A miniprotein binder for the flagellar assembly factor FliW

FliW is a bacterial protein involved in the assembly of the flagellum. The site considered here combines strands bearing mostly nonpolar side chains with loops that carry both nonpolar and charged ones. The starting binder, 86 residues long, meets it mainly through its first helix and fourth strand. Every structure and binding outcome below is a computed prediction, and none is a measurement.

Target sequence: MMVKIETTRFGTLEVTEDKIISMPSGMIGFGEYKRFIIIQHNADSPFFWYQAVDEPGLAFVLTNPNYFMPEYQAPPSVVKRETGWEGDLADSEELELYVTVRIPPDDPENMTANLIGPIVVNNKTMEAVQLVIAKSKYSHRHKILKKE

Starting binder sequence: GLTEEQKEDLGDYIYLIMLLKKDDDEKLVKIEVELLKEEKYSVLVFVTQYAQNINTGKITIRNFHVKAVYDEDGETINLGAKQLPN

Modelled complex:
């Protein structure tokens, strides 16, 4: 079934209902918004818009942290505690991780990612939770682009 | 008040959003930021984007609420922007 989603960036989008991600607790600080879609920024971009279904003006910029840090993972115990997902879902192939990003105006090569607040998406259930990974080695200002 | 790191995190995010929220045929002319509310673990700012069409010279003004959320140690844990209706 197709649904229409209003966005300030893309106008009216038509998506199938199975693309809608449910966030029971929302993004941190934005808890009243509970339904999102992921829109690729463009075909070859590692960036995605995380667009609120119920608020046309609200979207976040995300990337997959494994693009720049292949070993990055949300600790399985944190995932299980924060989501309540049963079985092996905490470390299954059905989970995808996303992190938010920032770009400094003076130095776009120093783009950074927030590794302490990942969004974990269960692609089987289409549920997502934003985690807080406290007391870890991860930074909220991790540099994405490293010079060789 | 915000620490220097918190200001930098917020400014970097605002810049990213201003670049991504303008049309491709526009250039950024000015960005104005006004503090609306400061709470123990969050700040809310009002941002005005002035973008000029590179072909016609027309100025488009867009307004946003941008919110930063901090943990108890002052580290930025989330940043988000909501474009406001005109």
């Amino acid at each position: 079934m197709m649904v229409k989603i209003e966005t300030t960036r893309f106008g009216t989008l038509e998506v199938t209902e199975d693309k809608i991600i449910s966030m029971p607790s929302g993004m941190i600080g934005f808890g009243e918004y509970k339904r999102f879609i992921i829109i690729q920024h463009n075909a070859d971009s590692p960036f995605f818009w995380y667009q609120a279904v119920d608020e046309p003006g609200l979207a976040f910029v995300l990337t997959n942290p494994n693009y720049f840090m292949p070993e990055y993972q949300a600790p399985p115990s944190v995932v299980k505690r924060e989501t309540g997902w049963e079985g092996d879902l905490a470390d299954s192939e059905e989970l995808e991780l996303y992190v938010t990003v920032r770009i400094p105006p003076d130095d776009p090569e120093n783009m950074t990612a927030n590794l302490i607040g990942p969004i974990v998406v269960n692609n089987k259930t289409m549920e997502a939770v934003q985690l807080v990974i406290a007391k870890s080695k991860y930074s909220h200002r991790h540099k994405i682009l490293k010079k060789e | 008040g915000l620490t220097e790191e918190q200001k930098e995190d917020l400014g970097d995010y605002i810049y990213l959003i201003m670049l991504l929220k303008k049309d491709d045929d526009e250039k950024l002319v000015k960005i104005e930021v006004e503090l609306l509310k400061e709470e123990k673990y969050s700040v809310l700012v009002f941002v005005t984007q002035y973008a000029q069409n590179i072909n016609t010279g027309k100025i488009t003004i867009r307004n946003f609420h941008v919110k930063a959320v901090y943990d108890e140690d002052g580290e930025t844990i989330n940043l988000g922007a909501k474009q406001l209706p005109n």

All mutations are in the binder. Each variant is made from and compared with the reference, the best design so far, and only an improvement replaces it.

The first variant has glutamate in place of Lys21 and aspartate in place of Asn78. Lys21, on the first helix, only grazes FliW's Thr8, Arg9 and Gly57. Asn78, on the fourth strand, hydrogen-bonds to the target's Gln130 and Ile28 backbone. The pair is expected to weaken the complex greatly. No reliable bound structure emerges, but aspartate cannot donate a side-chain hydrogen bond as asparagine does, which may contribute.

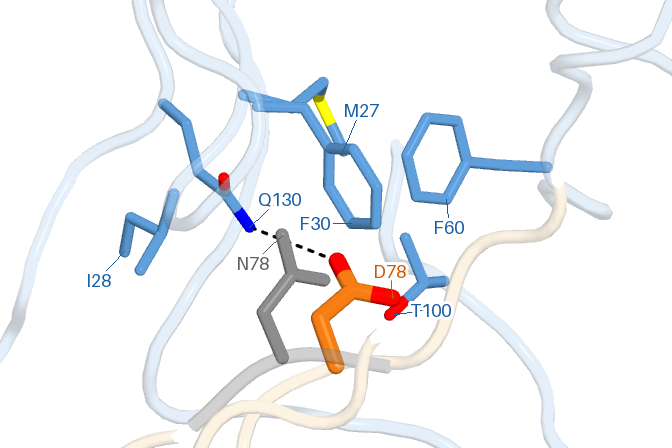
Aspartate (orange) in place of Asn78 (gray), with target residues including Ile28, Phe60 and Gln130 in blue. Each close-up shows one of several predicted models, with close polar atoms joined by dashes; the discussion ignores those that don't recur across predictions.

Next come arginine in place of Tyr15, which rests against the target's Pro104 and Pro105, and leucine in place of Thr76, a loop residue that skims the target's Asn114, Ile116 and His140. Upon these mutations, the complex is predicted to form less readily. Its geometry is uncertain. Aromatic rings pair well with proline, so losing tyrosine is one possible cause.

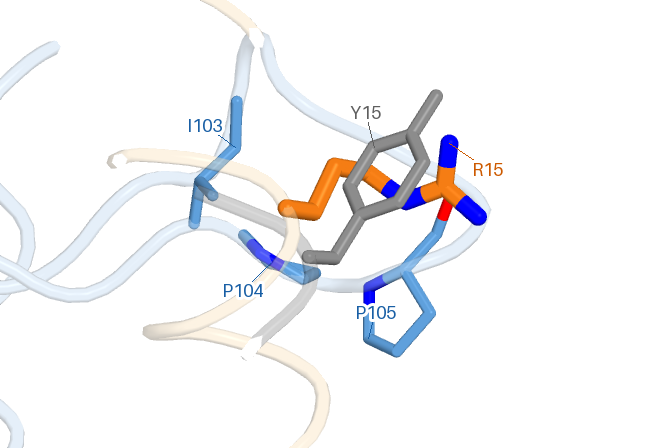
Arginine in place of Tyr15, beside the target's Ile103, Pro104 and Pro105.

On the fourth strand, a variant puts asparagine in place of Ile77 and tryptophan in place of Lys82. Ile77 touches FliW's Ile28 and makes a backbone hydrogen bond to its Asn114, while Lys82 lies against FliW's Glu55, Gly57 and Leu58. This variant is predicted to leave the binder far less able to bind, with no dependable placement. Lost nonpolar contact, added bulk or the removal of a positive charge near glutamate could each be responsible.

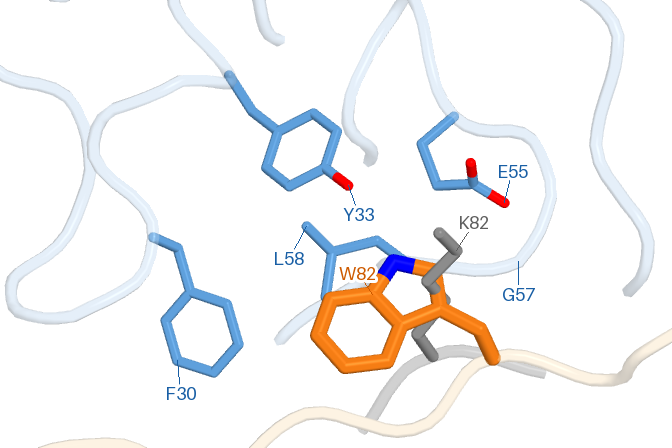
Tryptophan in place of Lys82, near the target's Glu55, Gly57 and Leu58.

Methionine in place of Asp12 alters a helix position that contacts the target's Arg102, Ile103 and Pro104. The mutation is expected to weaken the complex. The new contacts cannot be assigned, but a carboxylate plausibly suits the neighboring arginine better than a neutral side chain does.

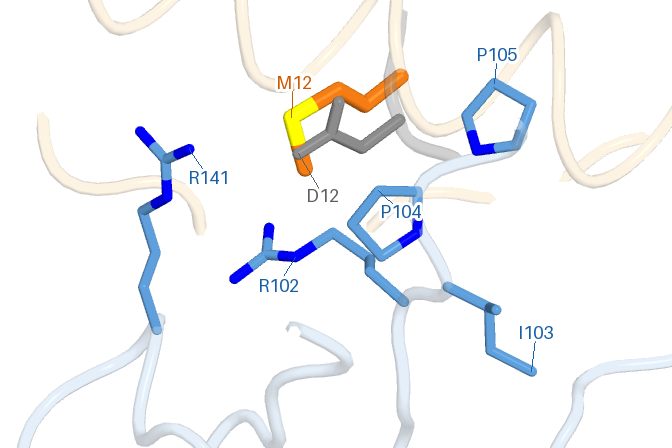
Methionine in place of Asp12, with the target's Arg102 to Pro105 and Arg141.

Valine in place of Asn78 changes only the residue that bonds to FliW's Gln130 and Ile28 backbone. Upon this mutation, the modelled complex forms much less readily and has no trustworthy arrangement. Valine's side chain cannot form hydrogen bonds, which suggests that this position needs a polar group.

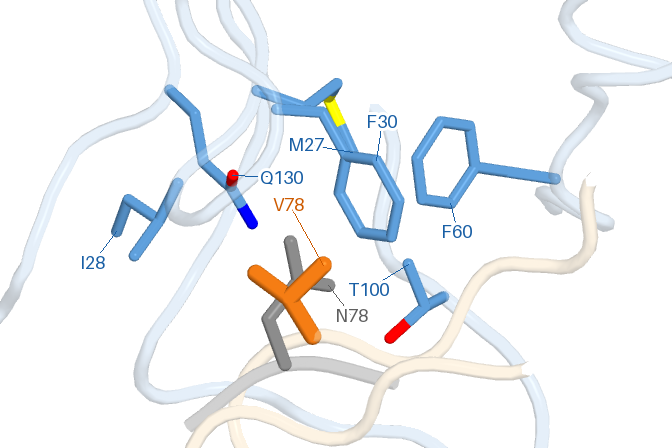
Valine in place of Asn78, among the target's Ile28, Phe30, Phe60 and Gln130.

Another variant has glutamate in place of Asp9 and phenylalanine in place of Gln83. Asp9 forms salt bridges with FliW's Arg102 and Arg141 and a hydrogen bond with its His140. Gln83 bonds to FliW's Thr8 and, backbone to backbone, its Gly57. The binder is predicted to be about as able to bind as before. Of those polar links, Glu9 keeps the bridge to target Arg141 and Phe83 keeps the backbone bond. The new ring also reaches target Trp49, so gains may offset losses.

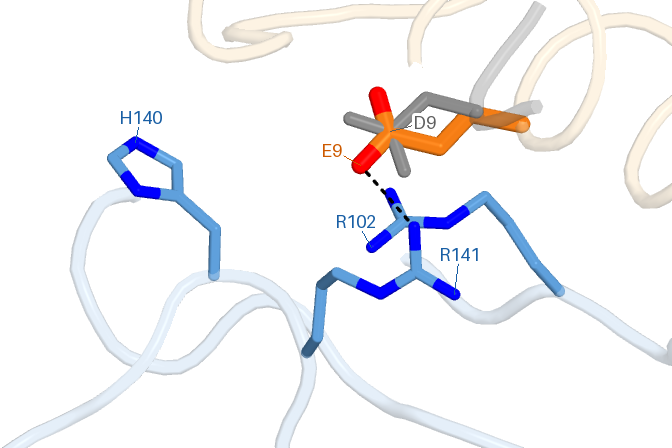
Glutamate in place of Asp9, with the target's Arg102, His140 and Arg141.

Alanine in place of the lightly engaged Lys21 is then combined with threonine in place of Asn78, the partner of FliW's Ile28 and Gln130. The pair is expected to strengthen the complex greatly, and it becomes the reference. Thr78 keeps both hydrogen bonds and adds contact with the target's Met27, Phe30 and Phe60. The Ala21 backbone bonds to target Arg9, and the helix gains contacts with target Val61 and Ile103. Threonine, with a hydroxyl and a methyl group, seems suited to a pocket both polar and oily, although neither mutation can be credited alone.

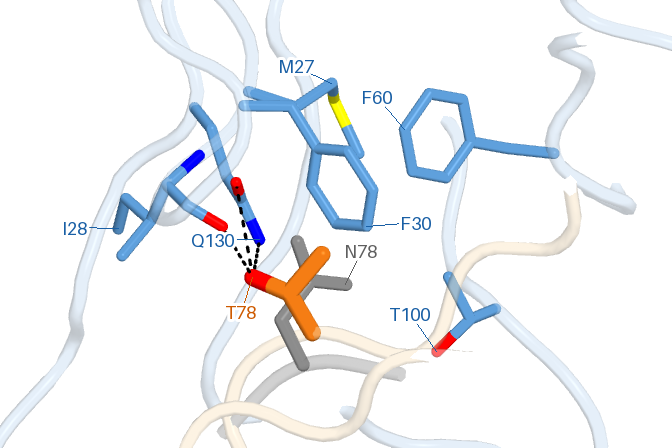
Threonine in place of Asn78, among the target's Met27, Ile28, Phe30, Phe60 and Gln130.

Lysine in place of Asp73 reverses the charge of a loop residue with no lasting target contact. Upon this mutation, the complex is predicted to form more readily, and Lys73 is carried forward. The lysine makes no lasting contact either. Elsewhere, binder Ile77 meets target Ile116, and binder Arg62 no longer sits close to the like charge of target Arg9, but no direct contact explains the gain.

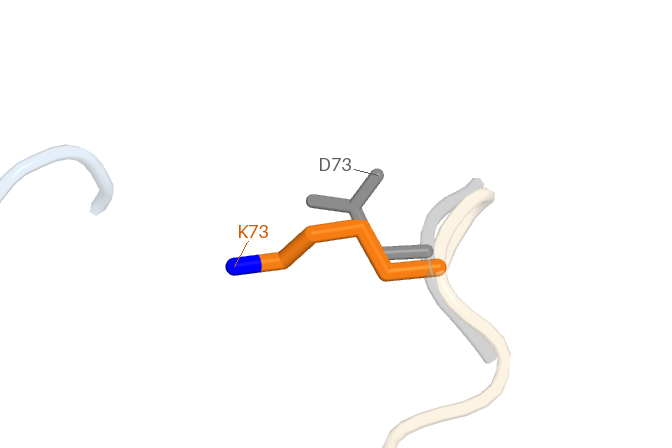
Lysine in place of Asp73, with no target residue near enough to be drawn.

Valine in place of Leu79 shortens a fourth-strand side chain that leans on FliW's Arg102. This variant is predicted to leave the binder far better able to bind, and it becomes the reference. Val79 merely brushes target Phe60, but binder Tyr13 now lies against the target's Thr100, Val101 and Arg102, giving up a hydrogen bond to its Val61 backbone. The smaller residue may let the tyrosine settle, and valine generally suits strands.

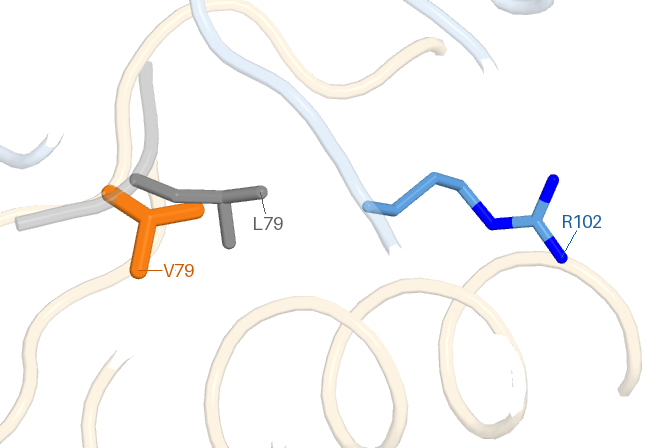
Valine in place of Leu79, with the target's Arg102.

The next variant has leucine in place of Ala21, which touches FliW's Trp49 and bonds to its Arg9, and asparagine in place of Lys67, a third-strand residue that touches FliW's Phe30 and bonds to its Gly29 backbone. The pair is expected to weaken the complex greatly. Asn67 keeps the lysine's contacts, whereas Leu21 presses on both of its partners without the hydrogen bond. Binder Leu16 also loses target Phe47 and Val61. Bulk at position 21 may displace the helix, though the two mutations are not separated.

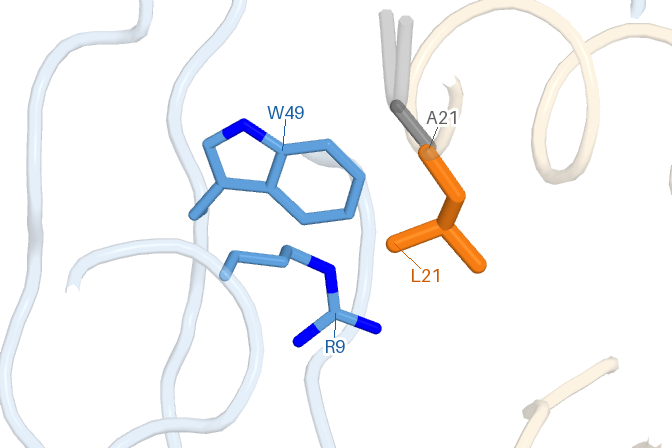
Leucine in place of Ala21, beside the target's Arg9 and Trp49.

Leucine in place of Tyr15 replaces a ring that now rests on the target's Ile103 and Pro105. Upon this mutation, the modelled complex forms less readily. Leucine touches the same two residues, but binder Glu5 and Glu8 lose polar links to target His140 and Arg141. As with arginine here, the broad ring may be the better cover for this loop.

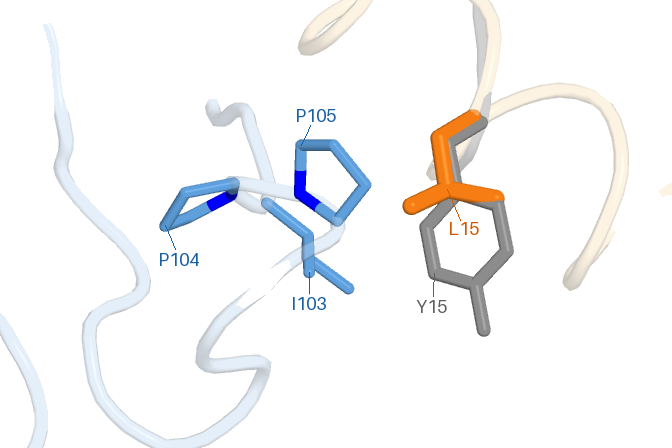
Leucine in place of Tyr15, beside the target's Ile103, Pro104 and Pro105.

Leucine in place of Ile77 moves a branch in the side chain that contacts FliW's Ile28, Ile116 and Val132. The variant is predicted to be about as able to bind as the reference. All three contacts persist, as does a backbone bond to target Gln130, so this nonpolar patch appears to accept either shape.

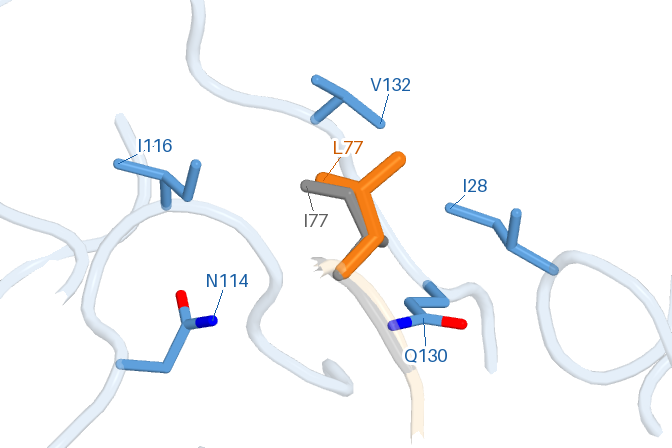
Leucine in place of Ile77, with the target's Ile28, Ile116, Gln130 and Val132.

Valine in place of Ile77 presents one carbon fewer to the same patch. The mutation is expected to leave the complex about as stable. Valine retains target Ile28 and the backbone bond but no longer reaches target Ile116 or Val132, suggesting that those two contacts are dispensable.

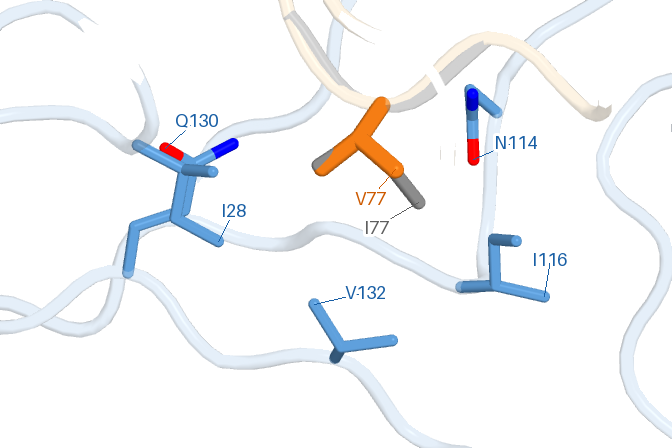
Valine in place of Ile77, with the target's Ile28, Ile116, Gln130 and Val132.

Valine in place of Ala81 enlarges a strand residue whose backbone pairs with that of FliW's Ala59. Upon this mutation, the complex is predicted to form about as readily. The pairing survives, probably because it depends little on the side chain.

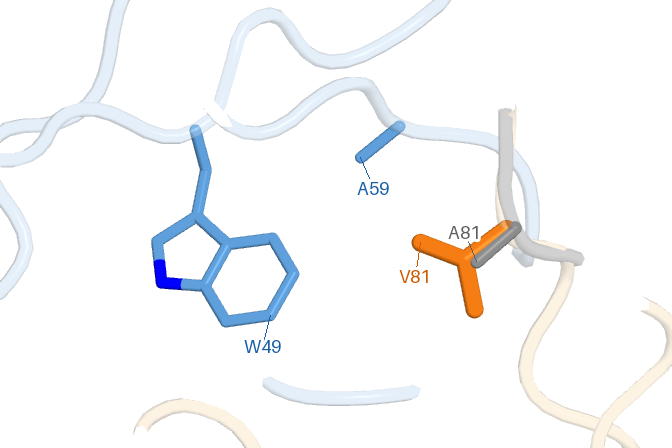
Valine in place of Ala81, near the target's Trp49 and Ala59.

Methionine in place of Lys22 removes the charge from a loop residue whose backbone bonds to target Arg9. The variant is predicted to leave the binder about equally able to bind. Methionine makes the same bond, and the charge seems to matter little.

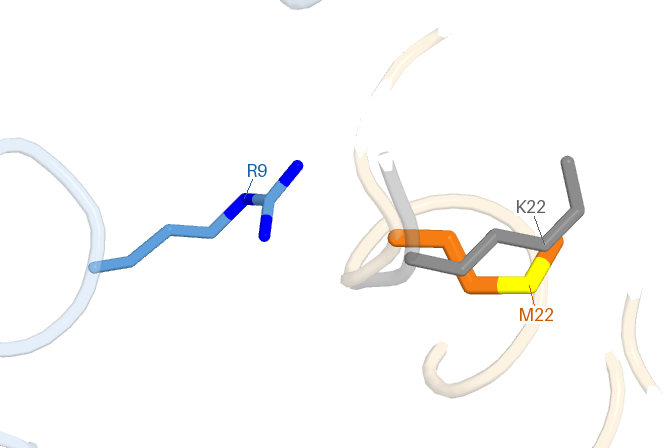
Methionine in place of Lys22, beside the target's Arg9.

Threonine in place of Ala81 brings a hydroxyl to the residue paired with FliW's Ala59. The mutation is expected to leave the strength of the complex essentially unchanged. The backbone bond holds, as it does with valine, again pointing to a tolerant position.

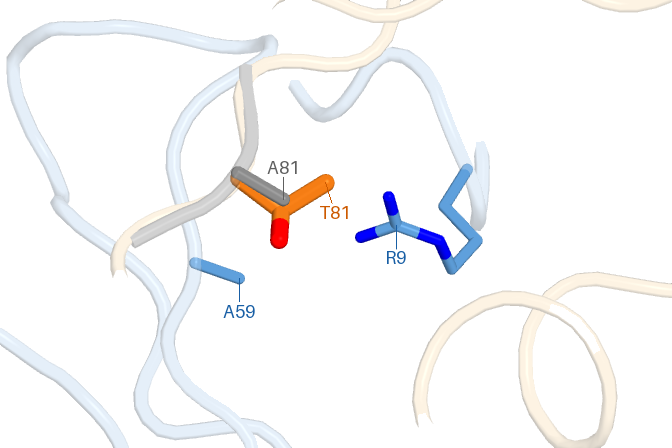
Threonine in place of Ala81, near the target's Arg9 and Ala59.

Glutamate in place of Asp9, now on its own, lengthens the acid that bridges FliW's Arg102 and Arg141. Upon this mutation, the modelled complex forms about as readily. Glu9 keeps target Arg141 and trades the other bridge for a hydrogen bond to target His140, while binder Glu5 and Glu8 each lose a polar link. This basic patch seems to accept several arrangements of acids.

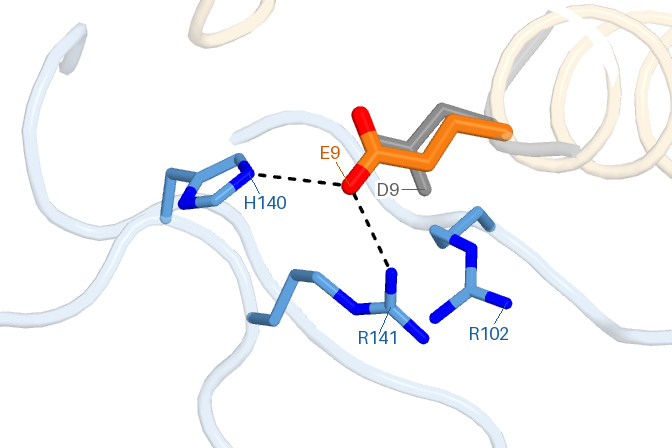
Glutamate in place of Asp9, beside the target's Arg102, His140 and Arg141.

The best design overall carries alanine in place of Lys21, lysine in place of Asp73, threonine in place of Asn78 and valine in place of Leu79. It is predicted to bind far better than the starting binder, and its interface is modelled with confidence.

Final binder sequence: GLTEEQKEDLGDYIYLIMLLAKDDDEKLVKIEVELLKEEKYSVLVFVTQYAQNINTGKITIRNFHVKAVYDEKGETITVGAKQLPN

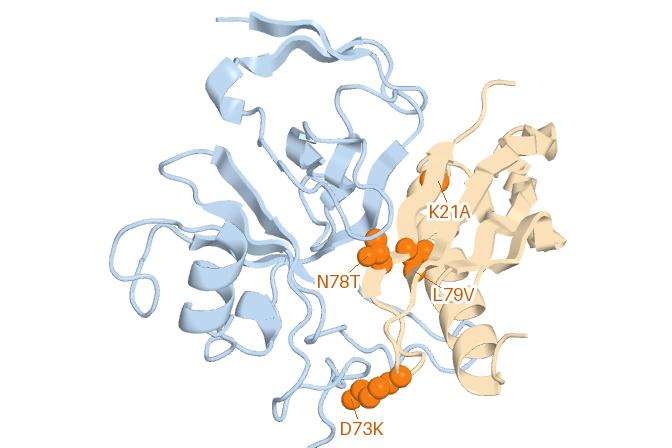
The final complex, with FliW in pale blue, the binder in pale orange and the side chains that differ from the start as orange spheres.

The predictions favor a binder helix that is acidic at one end and nonpolar toward the other. Its Glu5, Glu8, Asp9 and Asp12 meet FliW's Arg102 and Arg141, and its Tyr13 and Tyr15 cover the target loop from Thr100 to Pro105. Binder Leu16, Ile17 and Leu20 together cover the target's Phe47, Trp49 and Val61. A small residue appears preferable at binder position 21, where the backbone bonds to target Arg9.

Along the binder's fourth strand, the predictions favor an aliphatic residue at 77, a neutral hydrogen-bonding residue such as threonine at 78, and valine over leucine at 79. Positions 81 and 83 pair with FliW through the backbone and appear more tolerant, while Lys82 forms a salt bridge with target Glu55. In the preceding loop, lysine is favored over aspartate at 73, for unclear reasons. The predictions argue against methionine at 12, leucine at 15 and valine at 78. Less certainly, since the evidence comes from paired mutations, they also disfavor bulk at 21, asparagine at 77, aspartate at 78 and tryptophan at 82.